Engineer: The target is a DUF982 domain-containing protein from the Rhizobium/Agrobacterium group, with this sequence: MFRRYVRDYDLPLLGGDMDMCQKVFDIVCAQLHIEAGSELESRLAANIIQFYKQGFPSEPQLMIMARTVAIS

The starting binder is an antibody Fv, numbered sequentially along each chain: VH: QVQLVQSGAEVKKPGSSVKVSCKASGYTFNYFAIEWVRQAPGQGLEWMGIIVPKRGTTDYNQRFKGRVTITADESTSTAYMELSSLRSEDTAVYYCARPEKDGKGAFELWGQGTLVTVSS VL: DIVMTQTPLSLSVTPGQPASISCRSSQSLVDIYGGILLHWYLQKPGQSPQLLIYEASKRASGVPDRFSGSGSGTDFTLKISRVEAEDVGVYYCMQFMSSLTTFGQGTKLEIK

Predicted starting complex, target first:
């Protein structure tokens, strides 16, 4: 669950976009077979949160950035 | 063995719907996406959409949004693709595919394909 | 959308001769870490597509070394050093850069 990586002080900032971030996280994890509880999973979540905070991206933008980071 | 087995060929009338099944075996269904790709006769491959079975998360090619519904049943390890308001242009072979574990989104595992014929 | 353009669309090759297939994308397929999000598939007559090359140049399991892939940015090439009868089929490139997966039109390889 992406939610477990969201700190309490970030919850208000994400707001209704939590669902968008969760969708991106789910799809990237499933496409790239990112193991639950792995270091890669936590890094992906952290990067999604960071990308969101830096520019409030659209879902397509967030997907591209998340895939790029996860593939590396 | 790891495989995706699809339902059999279908003949449909314009305006109806079709629901193609894709049964996964030999791996943990919830850990992988199932993606759908179609191929009209003599034509290339066209991506339709994706489901993540664990949460039912979907995304669709906007060309099909509104006509395509992708679902999954965890208890039977089966994904479904339903295409509504069928037209003759929807005559195609429909494939399900799974991303390769270490392949950067490449589709290493494919179903055998399901021919859907739409004719008056 | 990222448009993938293959050339040629059809290729007729004498057994033992080389073949080359080009794939061009409308946008760069190189990620920020230098990874290349371009894959090649072979669809043999009457079969489902099968993965041939991933990340532009890496051969999938069981793929003979006469198949090689190269390229970066927007221009990619699949080469077969010596075509064999079993290589007959349609070759597709696919991009994984955007959220909308897209394929090239396909290149049909036939034996003379």
């Amino acid at each position: 669950m992406f939610r477990r990586y969201v700190r309490d002080y970030d919850l208000p900032l994400l707001g209704g976009d939590m669902d968008m971030c969760q969708k991106v996280f789910d799809i990237v994890c499933a496409q790239l077979h990112i193991e639950a509880g792995s270091e890669l999973e936590s890094r992906l979540a952290a990067n999604i949160i960071q990308f969101y905070k830096q520019g409030f991206p659209s879902e397509p933008q967030l997907m591209i950035m998340a895939r790029t980071v996860a593939i590396s | 063995q790891v495989q995706l087995v699809q339902s059999g060929a279908e003949v449909k009338k314009p305006g109806s719907s079709v629901k193609v099944s894709c049964k996964a075996s030999g791996y943990t269904f919830n850990y992988f996406a199932i993606e759908w790709v179609r191929q009209a006769p003599g034509q290339g491959l066209e991506w339709m959409g994706i489901i993540v079975p664990k949460r039912g998360t979907t995304d669709y090619n906007q060309r099909f949004k509104g006509r395509v519904t992708i679902t999954a049943d965890e208890s039977t390890s089966t994904a479904y693709m339903e295409l509504s308001s069928l037209r003759s242009e929807d005559t195609a072979v429909y494939y399900c595919a799974r991303p390769e574990k270490d392949g950067k989104g490449a589709f290493e595992l494919w179903g055998q394909g399901t021919l859907v014929t739409v004719s008056s | 959308d990222i448009v993938m353009t293959q050339t040629p669309l059809s290729l007729s090759v004498t057994p033992g001769q080389p073949a080359s297939i080009s794939c061009r994308s409308s946008q760069s397929l190189v990620d920020i870490y230098g990874g290349i999000l371009l894959h090649w598939y072979l669809q043999k007559p009457g079969q489902s597509p099968q993965l041939l090359i991933y990340e532009a140049s890496k051969r999938a399991s069981g793929v003979p070394d006469r198949f090689s892939g190269s390229g970066s940015g927007t221009d990619f090439t699949l080469k077969i050093s010596r075509v064999e009868a079993e290589d007959v089929g349609v070759y597709y490139c696919m991009q994984f850069m955007s959220s909308l997966t897209t394929f090239g039109q396909g290149t049909k390889l036939e034996i003379k």

What is the site like?

Analyst: It is mostly helical, with a mix of nonpolar, polar and charged side chains. Every structure and outcome here is computed rather than measured.

Engineer: How does heavy-chain Ile50Phe/Gly105Leu, in CDR-H2 and CDR-H3, compare with the start?

Analyst: The start has no reliable pose, so its contacts are unknown. This mutant ranks lower, and we keep the start. Both replacements add bulk, but the new pose is also uncertain and offers no explanation.

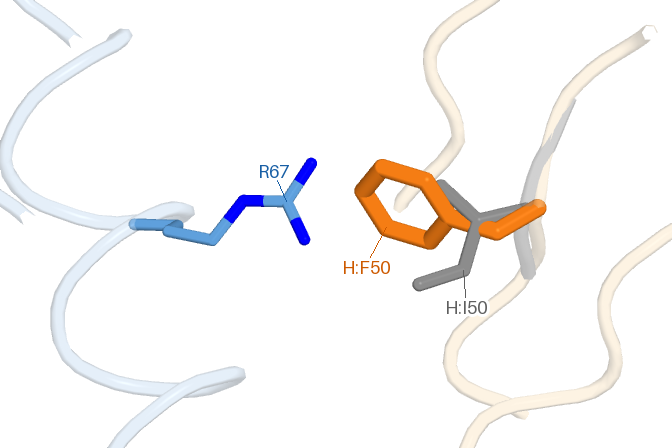
Heavy-chain Ile50Phe is shown with target Arg67, the old binder overlaid on the new pose, with the old side chain gray, the new orange and the target blue. Each close-up shows one of several predicted models, with close polar atoms joined by dashes; some don't hold up in repeat predictions, and the text doesn't count them.

Engineer: What about heavy-chain Ala33Tyr/Val52Phe, in CDR-H1 and CDR-H2?

Analyst: Again the original contacts are unknown. Predicted affinity decreases, so the start remains the current lead. Without a dependable pose, I cannot say what the added rings meet.

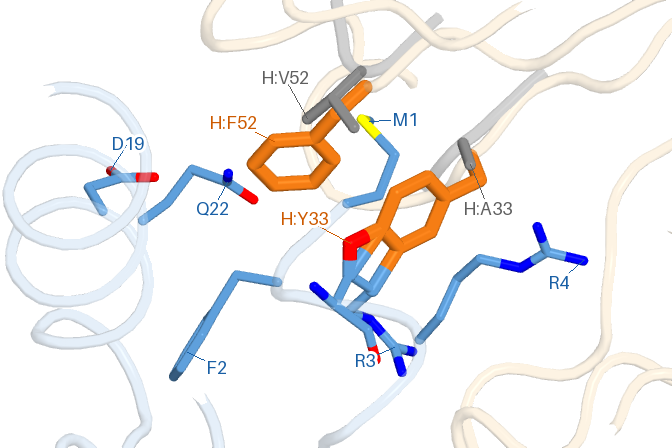
Heavy-chain Ala33Tyr/Val52Phe appears with target Met1 to Arg4, Asp19 and Gln22, the old binder overlaid on the new pose.

Engineer: And heavy-chain Tyr31Ser/Glu100Lys, in CDR-H1 and CDR-H3?

Analyst: Neither original residue has assignable contacts. The modelled interaction gets stronger, and this becomes the current lead. A credible pose emerges, with heavy-chain Ser31 grazing target Ala30 and His33, and heavy-chain Lys100 grazing target Gln31. Such light contacts explain little. Removing the ring or reversing the charge may help, but the two effects cannot be separated.

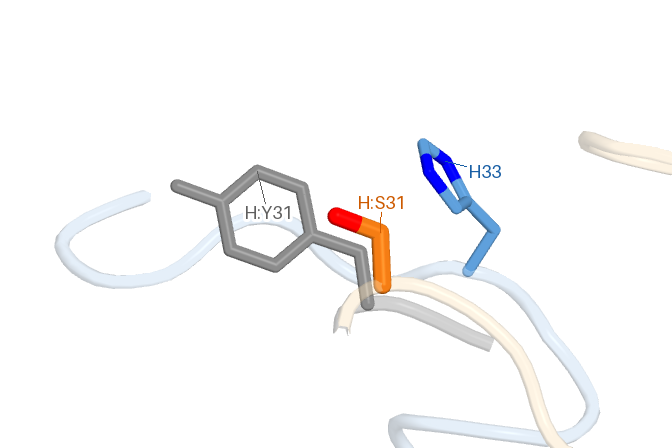
Heavy-chain Tyr31Ser is shown with target His33.

Engineer: From there, what does heavy-chain Lys101Tyr/light-chain Tyr33Val do?

Analyst: The CDR-H3 lysine rests against target His33, and the CDR-L1 tyrosine against target Val69. The mutant ranks far lower and is dropped. Its pose is uncertain; valine may lack the tyrosine's reach, or a rigid ring may fit poorly where lysine could bend.

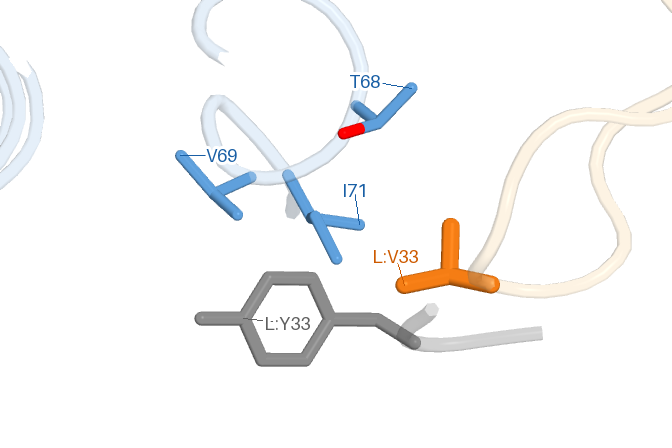
Light-chain Tyr33Val appears with target Thr68, Val69 and Ile71.

Engineer: How about heavy-chain Ala33Leu/light-chain Met97Phe?

Analyst: The alanine touches target Ala30 and Gln31, and its backbone hydrogen-bonds to that of Ala30. The CDR-L3 methionine brushes target Ile64 and Thr68. This pair is predicted to diminish binding sharply, so the current lead stays. No clear pose remains, possibly because such a close backbone approach leaves no room for leucine.

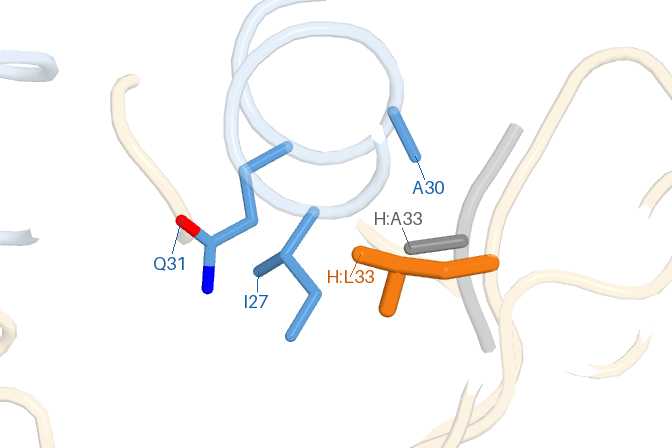
Heavy-chain Ala33Leu is drawn with target Ile27, Ala30 and Gln31.

Engineer: What happens with heavy-chain Ile50Tyr/Val52Thr?

Analyst: The isoleucine contacts target Gln31, while the valine lies against target Asp26, Ile27 and Ala30. Predicted affinity decreases greatly, and neither replacement is kept. The binder cannot be placed reliably. Both add hydroxyls, which may be costly to bury against this helix without hydrogen-bond partners.

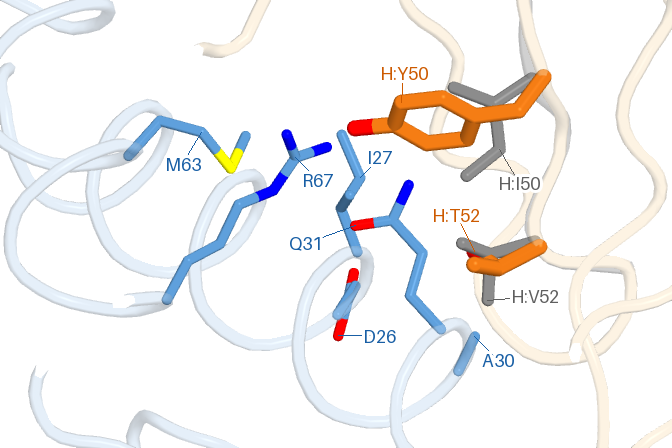
Heavy-chain Ile50Tyr/Val52Thr is overlaid on the earlier pose, with target Asp26, Ile27, Ala30 and Gln31.

Engineer: And heavy-chain Thr57Arg/light-chain Met97Phe?

Analyst: The CDR-H2 threonine nestles against target Lys23, Asp26 and Ile27, hydrogen-bonding to Asp26. The methionine skims target Ile64 and Thr68. The modelled interaction gets much weaker, leaving the current lead in place. The pose is unresolved. Arginine may be too long or be repelled by target Lys23, but the phenylalanine appears in both this drop and an earlier one.

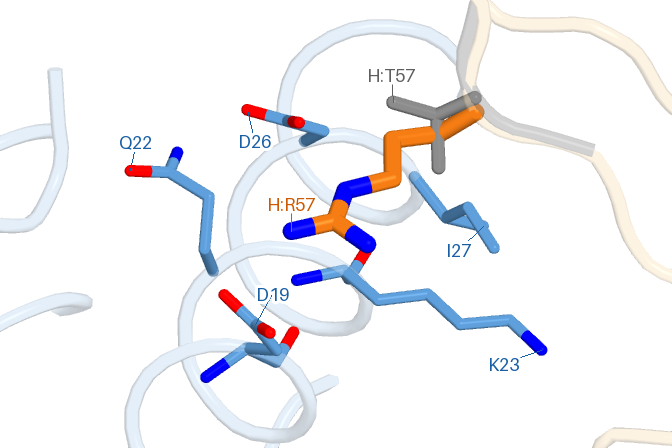
Heavy-chain Thr57Arg is overlaid on the earlier pose, with target Lys23, Asp26 and Ile27.

Engineer: Where does heavy-chain Phe32Arg/light-chain Phe96Leu land?

Analyst: The CDR-H1 phenylalanine meets target His33, and the CDR-L3 one spans target Gln31, Leu32 and Arg67. The mutant ranks far lower and is set aside. It has no trustworthy pose. Leucine plausibly covers less surface than the ring it replaces, though the added charge could also matter.

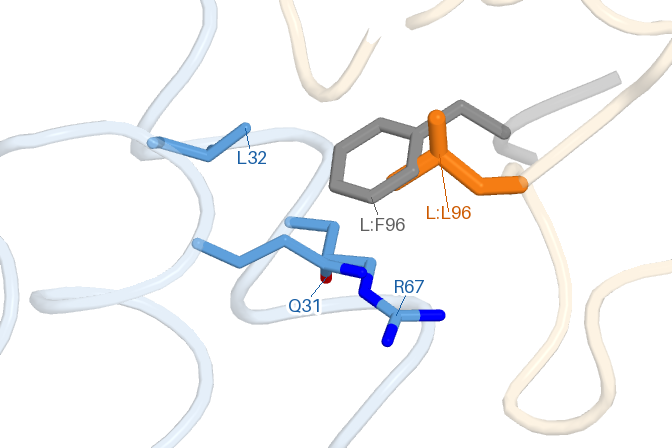
Light-chain Phe96Leu is shown with target Gln31, Leu32 and Arg67.

Engineer: What of heavy-chain Ala33Tyr/Thr57His?

Analyst: The original residues hydrogen-bond to target Ala30 and Asp26, respectively. This mutant is predicted to bind far more weakly, so the current lead holds. Its placement is unclear, and I suspect that rings crowd one or both close-fitting positions.

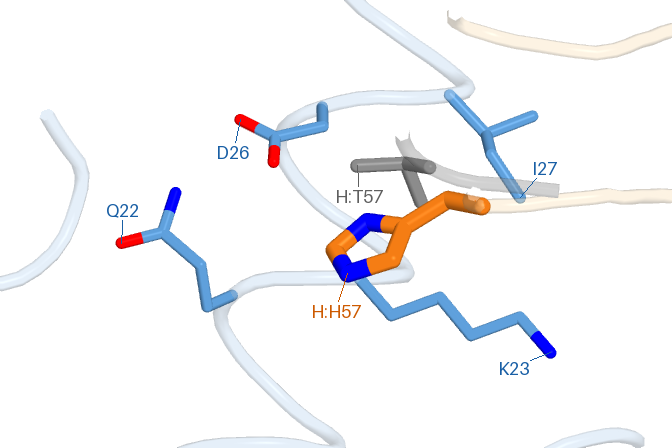
Heavy-chain Thr57His appears with target Gln22, Lys23, Asp26 and Ile27.

Engineer: And heavy-chain Thr57Ile/light-chain Ser99Thr?

Analyst: The heavy-chain threonine bonds to target Asp26, and the CDR-L3 serine touches target Met63. Predicted affinity decreases, and the pair is dropped. New contacts cannot be assigned. Isoleucine keeps threonine's branching but lacks its hydroxyl, so a lost hydrogen bond is one possible cause.

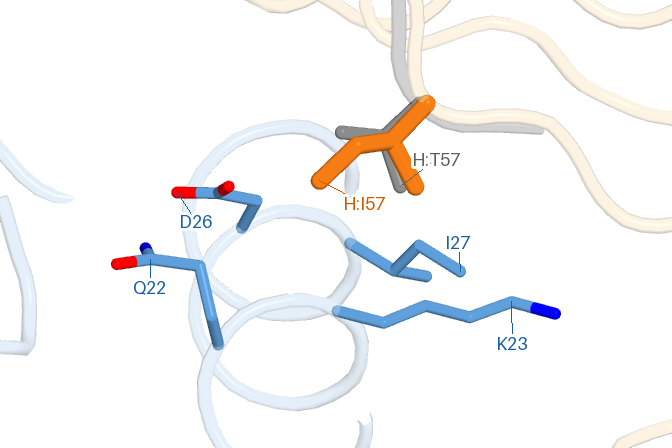
Heavy-chain Thr57Ile is drawn with target Gln22, Lys23, Asp26 and Ile27.

Engineer: How does heavy-chain Lys104Leu/light-chain Gly35Asn fare?

Analyst: The CDR-H3 lysine only grazes target Leu32, Ala70 and Ile71, and the CDR-L1 glycine makes no consistent contact. The pair is predicted to boost binding greatly and joins the current lead. Both new residues press against target Ile71, with the asparagine also hydrogen-bonding to its backbone. Elsewhere, light-chain Ser99 gains contact with target Pro60, while light-chain Tyr33 leaves target Val69. Leucine probably suits this nonpolar patch better than lysine, but either replacement could drive the gain.

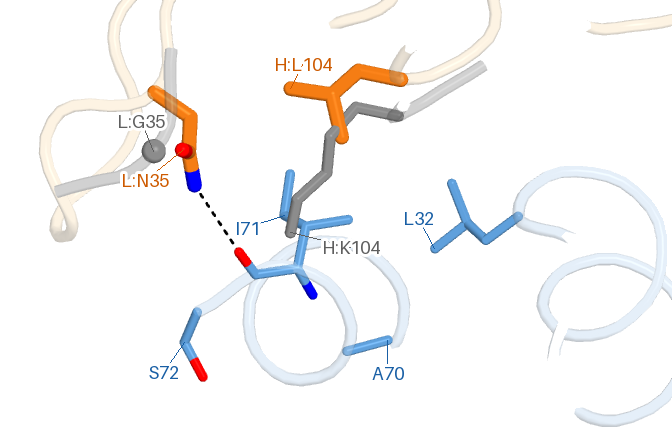
Heavy-chain Lys104Leu/light-chain Gly35Asn is shown with target Leu32, Ala70, Ile71 and Ser72.

Engineer: What does heavy-chain Phe32Met/Glu35Asp do?

Analyst: In CDR-H1, the phenylalanine contacts target His33 and the glutamate hydrogen-bonds to target Gln31. The modelled interaction gets much weaker, so neither replacement carries forward. Methionine still meets target His33, but aspartate has no lasting contact. Heavy-chain Ala33 loses its backbone bond to target Ala30, although the backbone of heavy-chain Pro99 gains one to target His33. Aspartate, one carbon shorter, probably cannot reach the glutamate's partner.

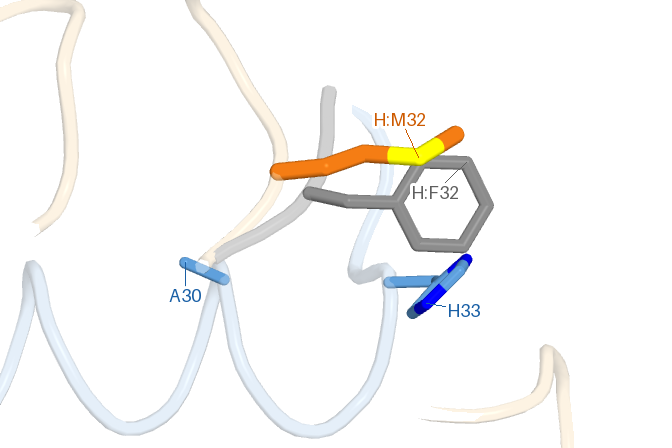
Heavy-chain Phe32Met appears with target Ala30 and His33.

Engineer: And heavy-chain Val52Asn/light-chain Asn35Trp?

Analyst: The valine covers target Asp26, Ile27 and Ala30, and the light-chain asparagine bonds to the backbone of target Ile71. The mutant ranks lower and is not kept. Heavy-chain Asn52 bonds to the backbone of target Asp26 but loses Ile27, while tryptophan touches target Ile71 without a hydrogen bond. Heavy-chain Arg55 shifts from target Gln22 to Asp26, and heavy-chain Glu35 loses its bond to target Gln31. The new contacts apparently do not repay the losses.

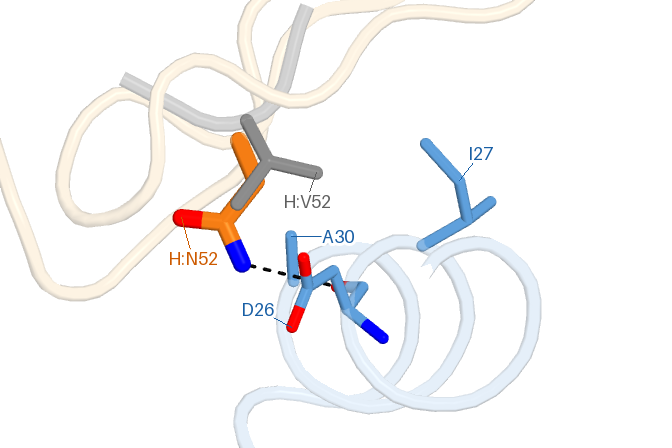
Heavy-chain Val52Asn is drawn with target Asp26, Ile27 and Ala30.

Engineer: What about heavy-chain Phe32Leu/Ala33Ser?

Analyst: The phenylalanine leans on target His33, and the alanine on target Ala30 and Gln31. This mutant is predicted to bind more tightly and becomes the current lead. Leucine keeps the contact with target His33, and serine keeps the packing and backbone bond with target Ala30. Serine seems small enough to fit, but no added contact explains the gain.

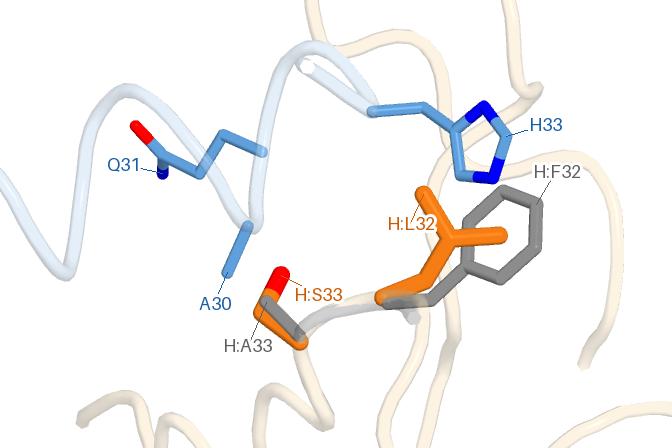
Heavy-chain Phe32Leu/Ala33Ser is shown with target Ala30, Gln31 and His33.

Engineer: How does heavy-chain Lys101Gln/light-chain Tyr33Met compare?

Analyst: The lysine contacts target His33, and the tyrosine now lies against target Thr68 and Ser72. Predicted affinity decreases steeply, and the current lead stands. Both new residues keep those partners, so the contacts do not account for the drop. The charge or the aromatic ring may matter.

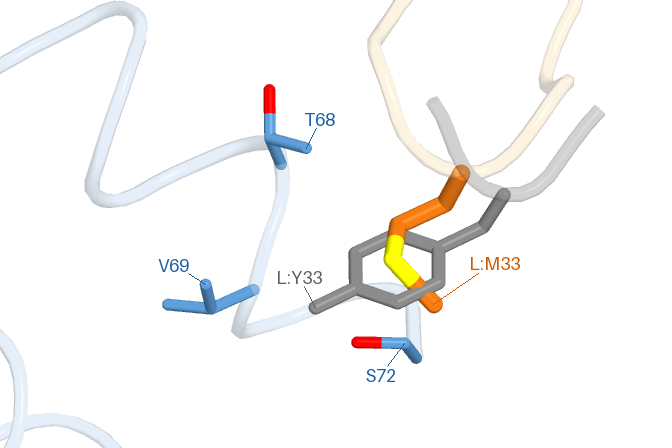
Light-chain Tyr33Met appears with target Thr68, Val69 and Ser72.

Engineer: And heavy-chain Leu32His/Thr57Lys?

Analyst: The leucine touches target His33, and the threonine sits against target Lys23, Asp26 and Ile27. The mutant ranks far lower and is dropped. No reliable pose results. Lysine may overfill the threonine's space, or histidine may be too polar to stand in for leucine.

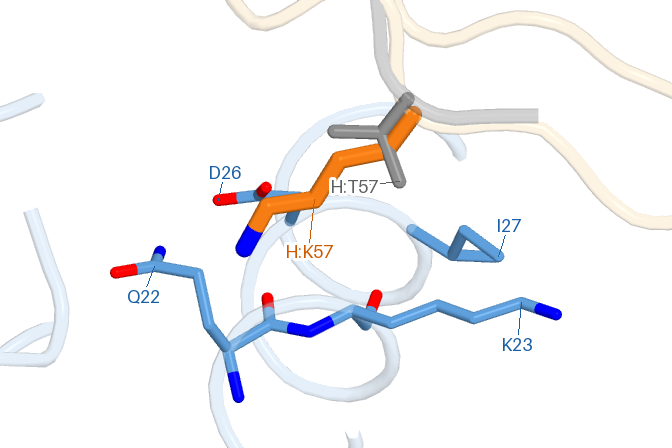
Heavy-chain Thr57Lys is overlaid on the earlier pose, with target Gln22, Lys23, Asp26 and Ile27.

Engineer: Which design is best overall?

Analyst: It combines heavy-chain Tyr31Ser/Phe32Leu/Ala33Ser/Glu100Lys/Lys104Leu with light-chain Gly35Asn. It ranks far higher than the start and has a confidently predicted interface. Its sequence is: VH: QVQLVQSGAEVKKPGSSVKVSCKASGYTFNSLSIEWVRQAPGQGLEWMGIIVPKRGTTDYNQRFKGRVTITADESTSTAYMELSSLRSEDTAVYYCARPKKDGLGAFELWGQGTLVTVSS VL: DIVMTQTPLSLSVTPGQPASISCRSSQSLVDIYGNILLHWYLQKPGQSPQLLIYEASKRASGVPDRFSGSGSGTDFTLKISRVEAEDVGVYYCMQFMSSLTTFGQGTKLEIK

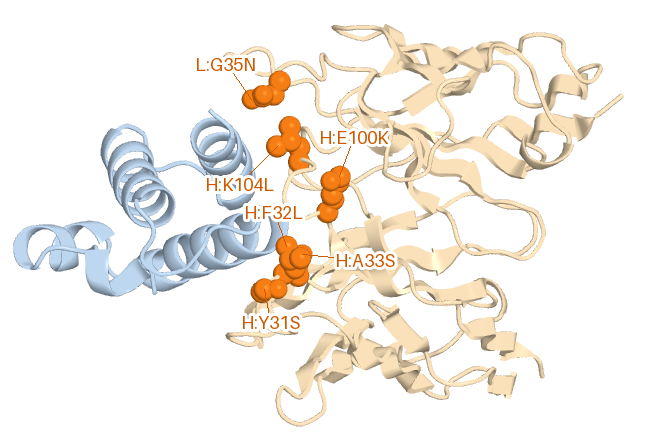
The whole complex shows the target in pale blue and the binder in pale orange, with side chains that differ from the start as orange spheres.

Engineer: So what does this target want from a binder?

Analyst: Replacements come in pairs here, so individual preferences are inferences. On the heavy chain, the predictions favor a small residue at 33 for the backbone bond to target Ala30, and aliphatic Ile50 and Val52 against target Ile27. They favor heavy-chain Glu35 reaching target Gln31, and compact Thr57 bonding to target Asp26. Heavy-chain Arg55 and Asp59, neither of them varied, form salt bridges with target Asp26 and Lys23, while heavy-chain Leu32 and Lys101 meet target His33.

At target Ile71, the favored pair is nonpolar heavy-chain Leu104 with light-chain Asn35, although the asparagine's hydrogen bond is not seen in the final model. Aromatic rings appear preferable at light-chain Tyr33, against target Thr68 and Ser72, and at light-chain Phe96, against target Gln31, Leu32 and Arg67. On the heavy chain, the predictions argue against bulk at 33 or 57, polar replacements at 32, 50 or 52, and a shorter acid at 35.